Interviewer: A glutamate on one of the target's loops sits among arginines and aromatic rings from the binder. The target is the molybdopterin synthase sulfur carrier subunit from Bacillaceae: MIKILYFASMRDLTGKAEENIERMEWSVRELLQWAEETYPNFEKHSVLVAINEEYVTEDEKIRDGDVVVFIPPVSGG

The starting binder is an antibody Fv, with heavy (HC) and light (LC) chains each numbered sequentially: VH: EVQLVESGGGLVQPGGSLRLSCAASGFTDDISFDHWVRQSPGKGLEWVARIFTYGGRTRYADSVKGRFTISADTSKNTAYLQMNSLRAEDTAIYYCSRSDLDYEPWAQYWGQGTLVTVSS VL: DIQMTQSPILLSASVGDRVTITCRASQDIMDLLAWYQQRTNGSPRLLIYSASNLQSGVPSRFSGSRSGTDFTLTISSLQPEDEADYYCQQYMSAPWTFGAGTKVEIK

What surrounds that glutamate?

Designer: It is target Glu53, flanked by Asn52, Glu54 and Tyr55, near a hydrophobic patch of Leu5, Phe7, Ala50, Val67, Val69 and Ile71. Every structure and outcome here is computed, with nothing measured in a lab.

Interviewer: If the binder carried HC Glu104Gly, would its predicted binding get stronger?

Designer: No, it would weaken sharply. In the parent sequence, meaning the best design so far, this CDR-H3 glutamate hydrogen-bonds to target Tyr55. Glycine has no side chain to offer and may make the loop floppier, though the mutant's placement is too uncertain to tell.

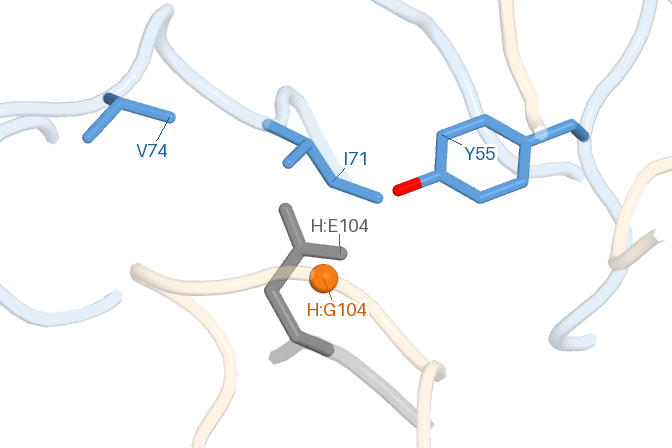
HC Glu104Gly near target Tyr55, Ile71 and Val74, with the old side chain gray, the new residue orange and the target blue. Dashes in these pictures mark polar contacts in a single prediction; some don't hold up in repeat predictions, and the text doesn't count them.

Interviewer: HC Phe33Ala: keep or toss?

Designer: Toss; predicted binding worsens. The CDR-H1 ring rests against target Glu53, which alanine is probably too short to reach. This mutant also lacks a reliable pose.

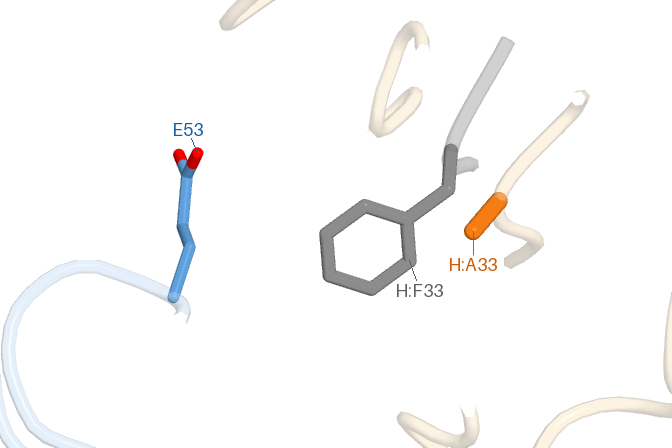
HC Phe33Ala beside target Glu53.

Interviewer: Would you expect HC Tyr103Phe to loosen the binder's hold?

Designer: Yes, the predicted hold loosens. This CDR-H3 tyrosine lies against target Phe7, Ala50, Glu53, Val69 and Ile71, and hydrogen-bonds to the Glu53 backbone. The swap removes only the hydroxyl, suggesting that group matters, but the mutant's own contacts are uncertain.

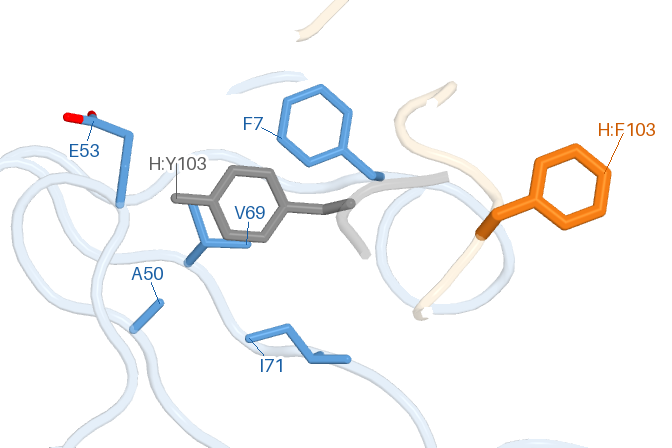
HC Tyr103Phe, laid onto the parent's pose, with target Phe7, Ala50, Glu53, Val69 and Ile71.

Interviewer: Would HC Gly55Leu strengthen predicted binding?

Designer: Yes, it would, and this mutant becomes the parent sequence. The CDR-H2 glycine makes no lasting contact, whereas leucine reaches target Val67, plausibly burying more hydrophobic surface. HC Leu101 also picks up target Phe7. That apparently outweighs the packing lost between HC Arg57 and target Asn52, HC Tyr103 and target Phe7, and HC Pro105 and target Tyr55.

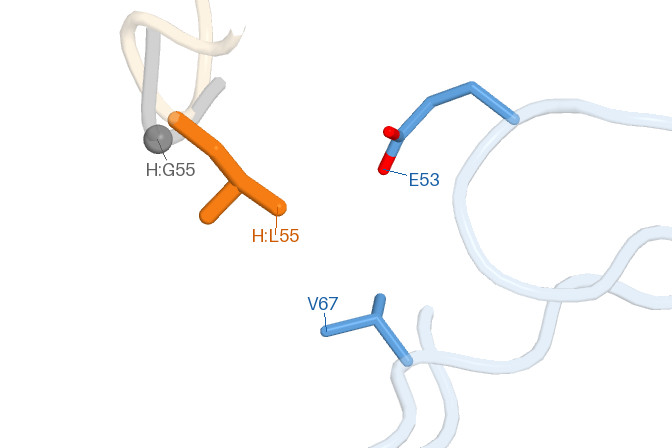
HC Gly55Leu with target Glu53 and Val67.

Interviewer: Keep or toss HC Arg50Leu?

Designer: Toss; binding is predicted to suffer. The CDR-H2 arginine leans on target Glu53 and hydrogen-bonds to its backbone. Leucine, shorter and nonpolar, does neither, and new packing between HC Arg59 and target Glu54 doesn't appear to compensate.

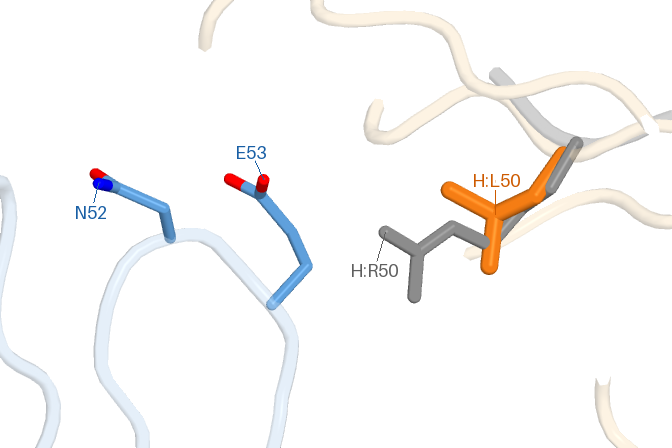
HC Arg50Leu near target Asn52 and Glu53.

Interviewer: Do you expect HC Leu101Tyr to loosen the hold?

Designer: No, the modelled hold is about the same, so the parent sequence stays. The CDR-H3 leucine touches target Phe7, while tyrosine finds no consistent partner. That contact seems dispensable.

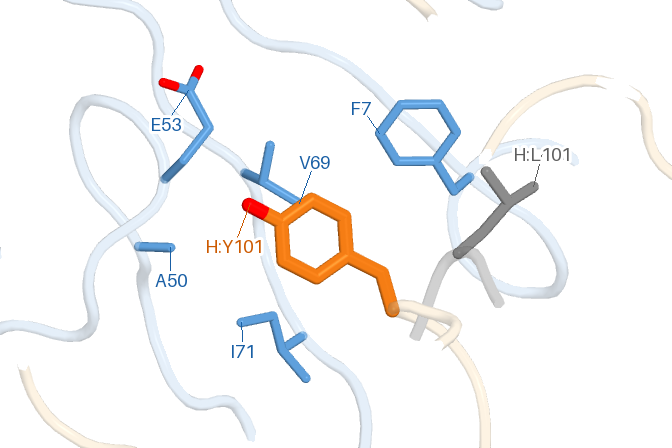
HC Leu101Tyr, with the parent laid onto the new pose, near target Phe7, Ala50, Glu53, Val69 and Ile71.

Interviewer: With HC Arg57Trp, would binding get stronger?

Designer: No, it is predicted to weaken greatly. This CDR-H2 arginine forms a salt bridge with target Glu53 and a hydrogen bond to Asn52. Tryptophan keeps the packing against Glu53 and Val67 but loses both polar links, so charge pairing probably matters. Its bulk may also disturb its neighbors, since HC Phe52 loses target Glu53 and HC Leu55 loses target Val67. New contacts from HC Arg59 and Pro105 don't rescue it.

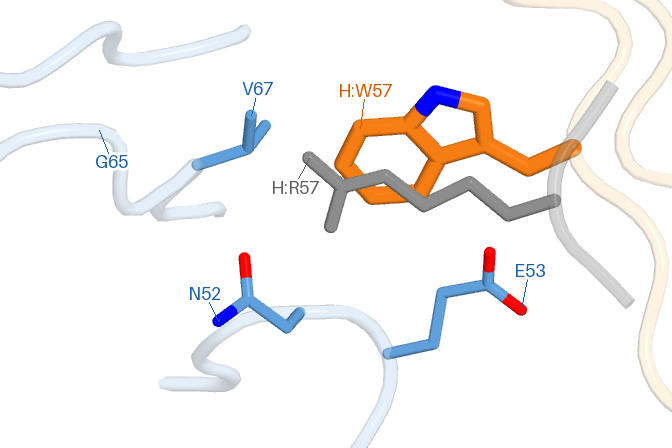
HC Arg57Trp with target Asn52, Glu53, Gly65 and Val67.

Interviewer: Is LC Tyr91Trp one to keep or toss?

Designer: Toss; computed binding worsens. The CDR-L3 tyrosine sits against target Tyr55, but tryptophan only grazes it, perhaps because the larger ring fits poorly. HC Pro105 and LC Met92 gain packing against Tyr55 without making up the difference.

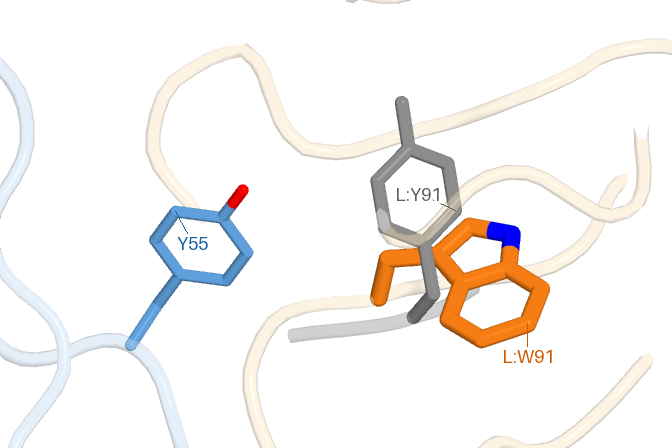
LC Tyr91Trp beside target Tyr55.

Interviewer: Would you expect HC Tyr103Leu to loosen the grip?

Designer: Yes, it loosens a great deal in the prediction. The contacts don't explain why: in the current parent's model, the tyrosine merely brushes target Tyr55, while leucine settles against target Val69 and Ile71. Hydrophobic contact alone seems insufficient here.

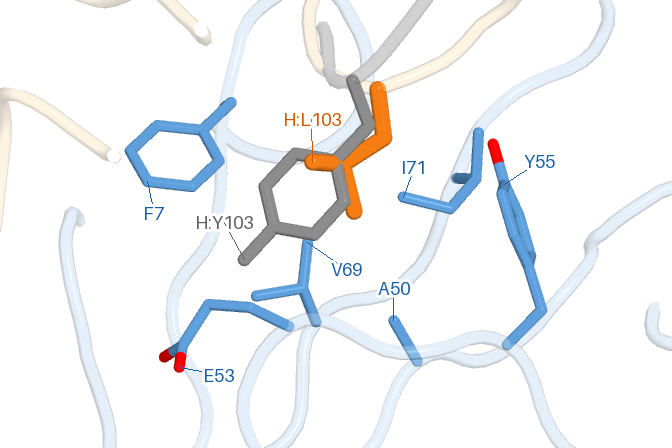
HC Tyr103Leu with target Phe7, Ala50, Glu53, Tyr55, Val69 and Ile71.

Interviewer: If the binder carried LC Tyr49Pro, would it bind more strongly?

Designer: No, predicted binding would stay about the same, and the swap isn't adopted. This framework tyrosine touches target Val74. Proline gives that up, and HC Phe52 slips off target Leu5, so both contacts look peripheral.

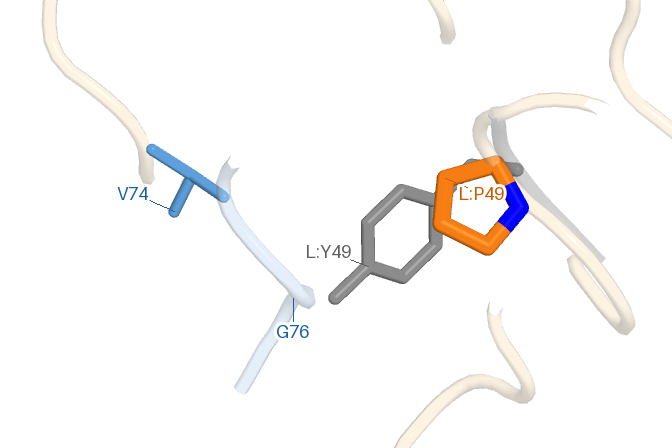
LC Tyr49Pro near target Val74 and Gly76.

Interviewer: HC Leu101Phe: keep or toss?

Designer: Either; predicted binding is essentially unaffected, so leucine stays. Phenylalanine retains target Phe7 and adds Ala8, while HC Phe52 loses target Leu5. As with tyrosine, changing the contacts here seems to count for little.

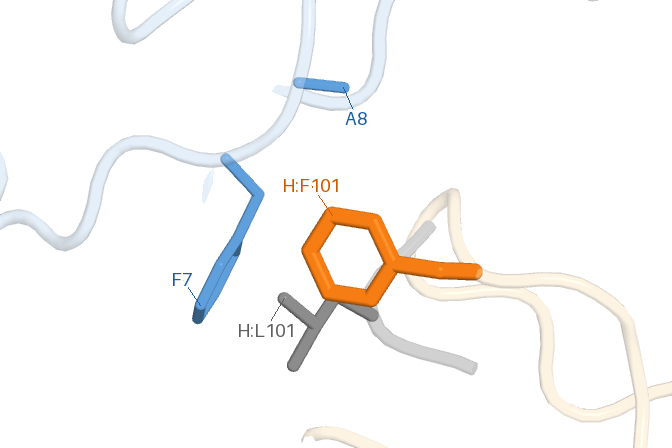
HC Leu101Phe with target Phe7 and Ala8.

Interviewer: Should HC Tyr103Gly loosen the hold?

Designer: Yes, the computed hold loosens drastically. Glycine only skims target Ile71, Pro72 and Val74. The parent's faint contact with target Tyr55 can't account for such a drop. Since phenylalanine and leucine also fall short, I infer that both ring and hydroxyl help, perhaps by shaping CDR-H3.

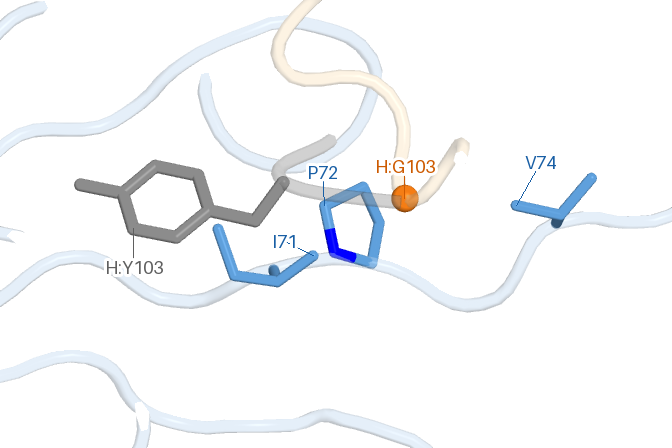
HC Tyr103Gly, with the parent laid onto the new pose, near target Ile71, Pro72 and Val74.

Interviewer: Would HC Phe52Leu make binding stronger?

Designer: No, predicted binding would weaken instead. The CDR-H2 ring spans target Leu5, Phe7 and Glu53, whereas leucine hardly reaches even Glu53. A broad, flat side chain seems to suit this spot, and HC Arg59's added packing against target Glu54 is no substitute.

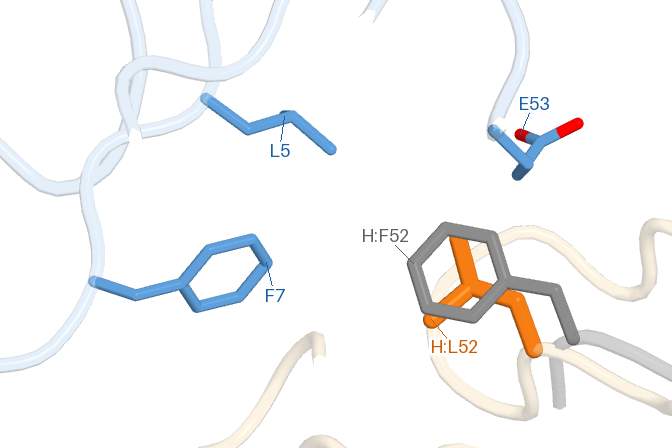
HC Phe52Leu with target Leu5, Phe7 and Glu53.

Interviewer: Keep or toss HC Pro105Met?

Designer: Keep; predicted binding improves, making this the parent sequence. The CDR-H3 proline has no stable contact at this stage. Methionine lies against both target Glu53 and Tyr55, its long, flexible side chain probably filling space that proline can't.

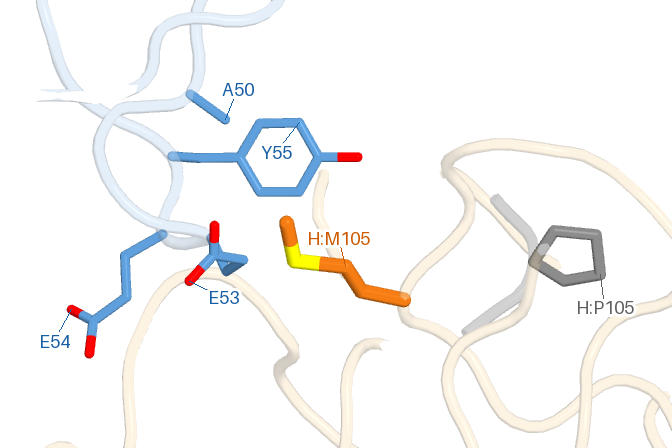
HC Pro105Met, with the parent laid onto the new pose, near target Ala50, Glu53, Glu54 and Tyr55.

Interviewer: Would you expect LC Leu32Ile to loosen the hold?

Designer: No, it tightens the predicted hold, and the swap joins the parent sequence. Both residues touch target Tyr55 from CDR-L1, but with isoleucine, LC Met92 also packs against that ring. Branching closer to the backbone may allow a snugger fit.

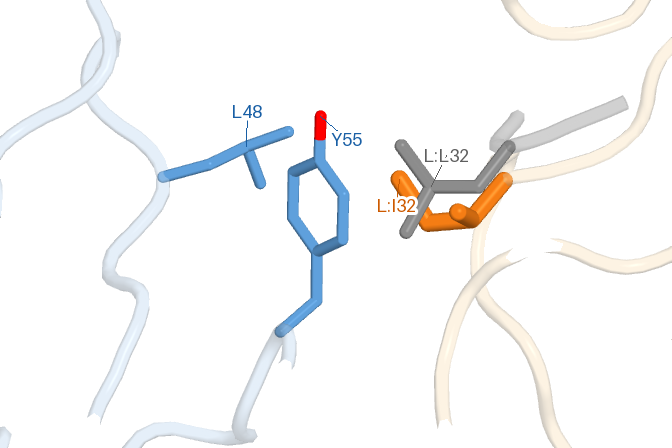
LC Leu32Ile with target Leu48 and Tyr55.

Interviewer: If the binder carried HC Phe33Gln, would binding strengthen?

Designer: No, it is predicted to weaken. Glutamine scarcely meets target Glu53, and HC Arg50 loses its hydrogen bond to that residue's backbone, although HC Phe52 regains target Leu5. Taken with the alanine mutant, this suggests the ring both covers Glu53 and braces the arginine.

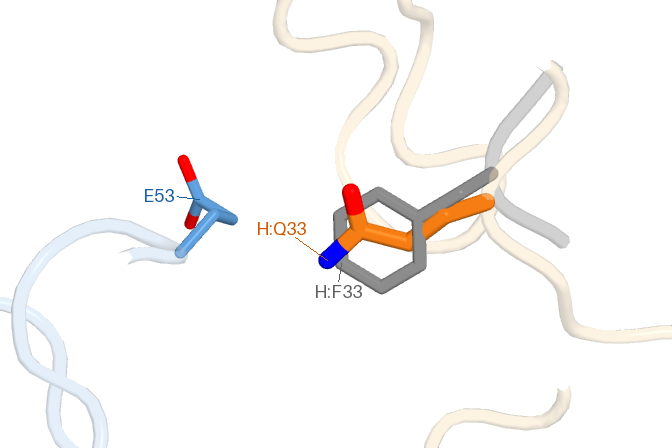
HC Phe33Gln beside target Glu53.

Interviewer: Which design comes out best overall?

Designer: The one combining HC Gly55Leu, HC Pro105Met and LC Leu32Ile. It has a confidently modelled interface and is predicted to bind far better than the start. Its sequence is: VH: EVQLVESGGGLVQPGGSLRLSCAASGFTDDISFDHWVRQSPGKGLEWVARIFTYLGRTRYADSVKGRFTISADTSKNTAYLQMNSLRAEDTAIYYCSRSDLDYEMWAQYWGQGTLVTVSS VL: DIQMTQSPILLSASVGDRVTITCRASQDIMDILAWYQQRTNGSPRLLIYSASNLQSGVPSRFSGSRSGTDFTLTISSLQPEDEADYYCQQYMSAPWTFGAGTKVEIK

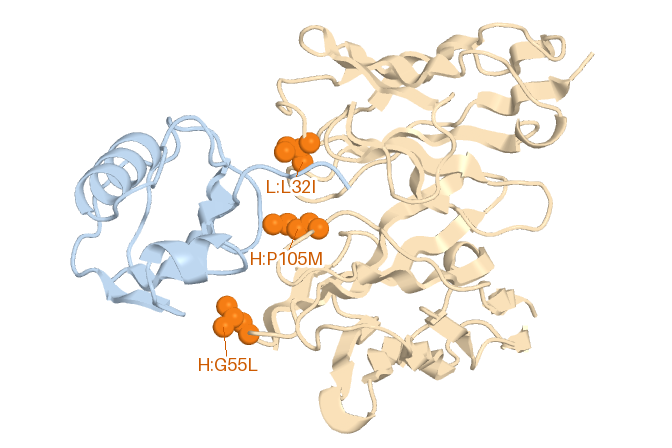
The final complex, with the target pale blue, the binder pale orange and side chains that differ from the start as orange spheres.

Interviewer: What does this target want from a binder?

Designer: Around target Glu53, the predictions favor arginines at HC 50 and 57 for hydrogen bonding and charge pairing, with phenylalanines at HC 33 and 52 for packing. HC Arg59 pairs with target Glu54, though no swap tests it. The hydrophobic patch is best served by tyrosine at HC 103 and leucine at HC 55, which reaches Val67.

Around target Tyr55, they favor a close fit from HC Met105, LC Ile32 and LC Tyr91. Glutamate beats glycine at HC 104, although its hydrogen bond is absent from the final model. HC 101 and LC 49 tolerate the swaps tried.

The predictions argue against replacing HC Tyr103, shrinking the rings beside target Glu53, trading HC Arg50 or Arg57 for hydrophobic residues, or enlarging LC Tyr91 to tryptophan.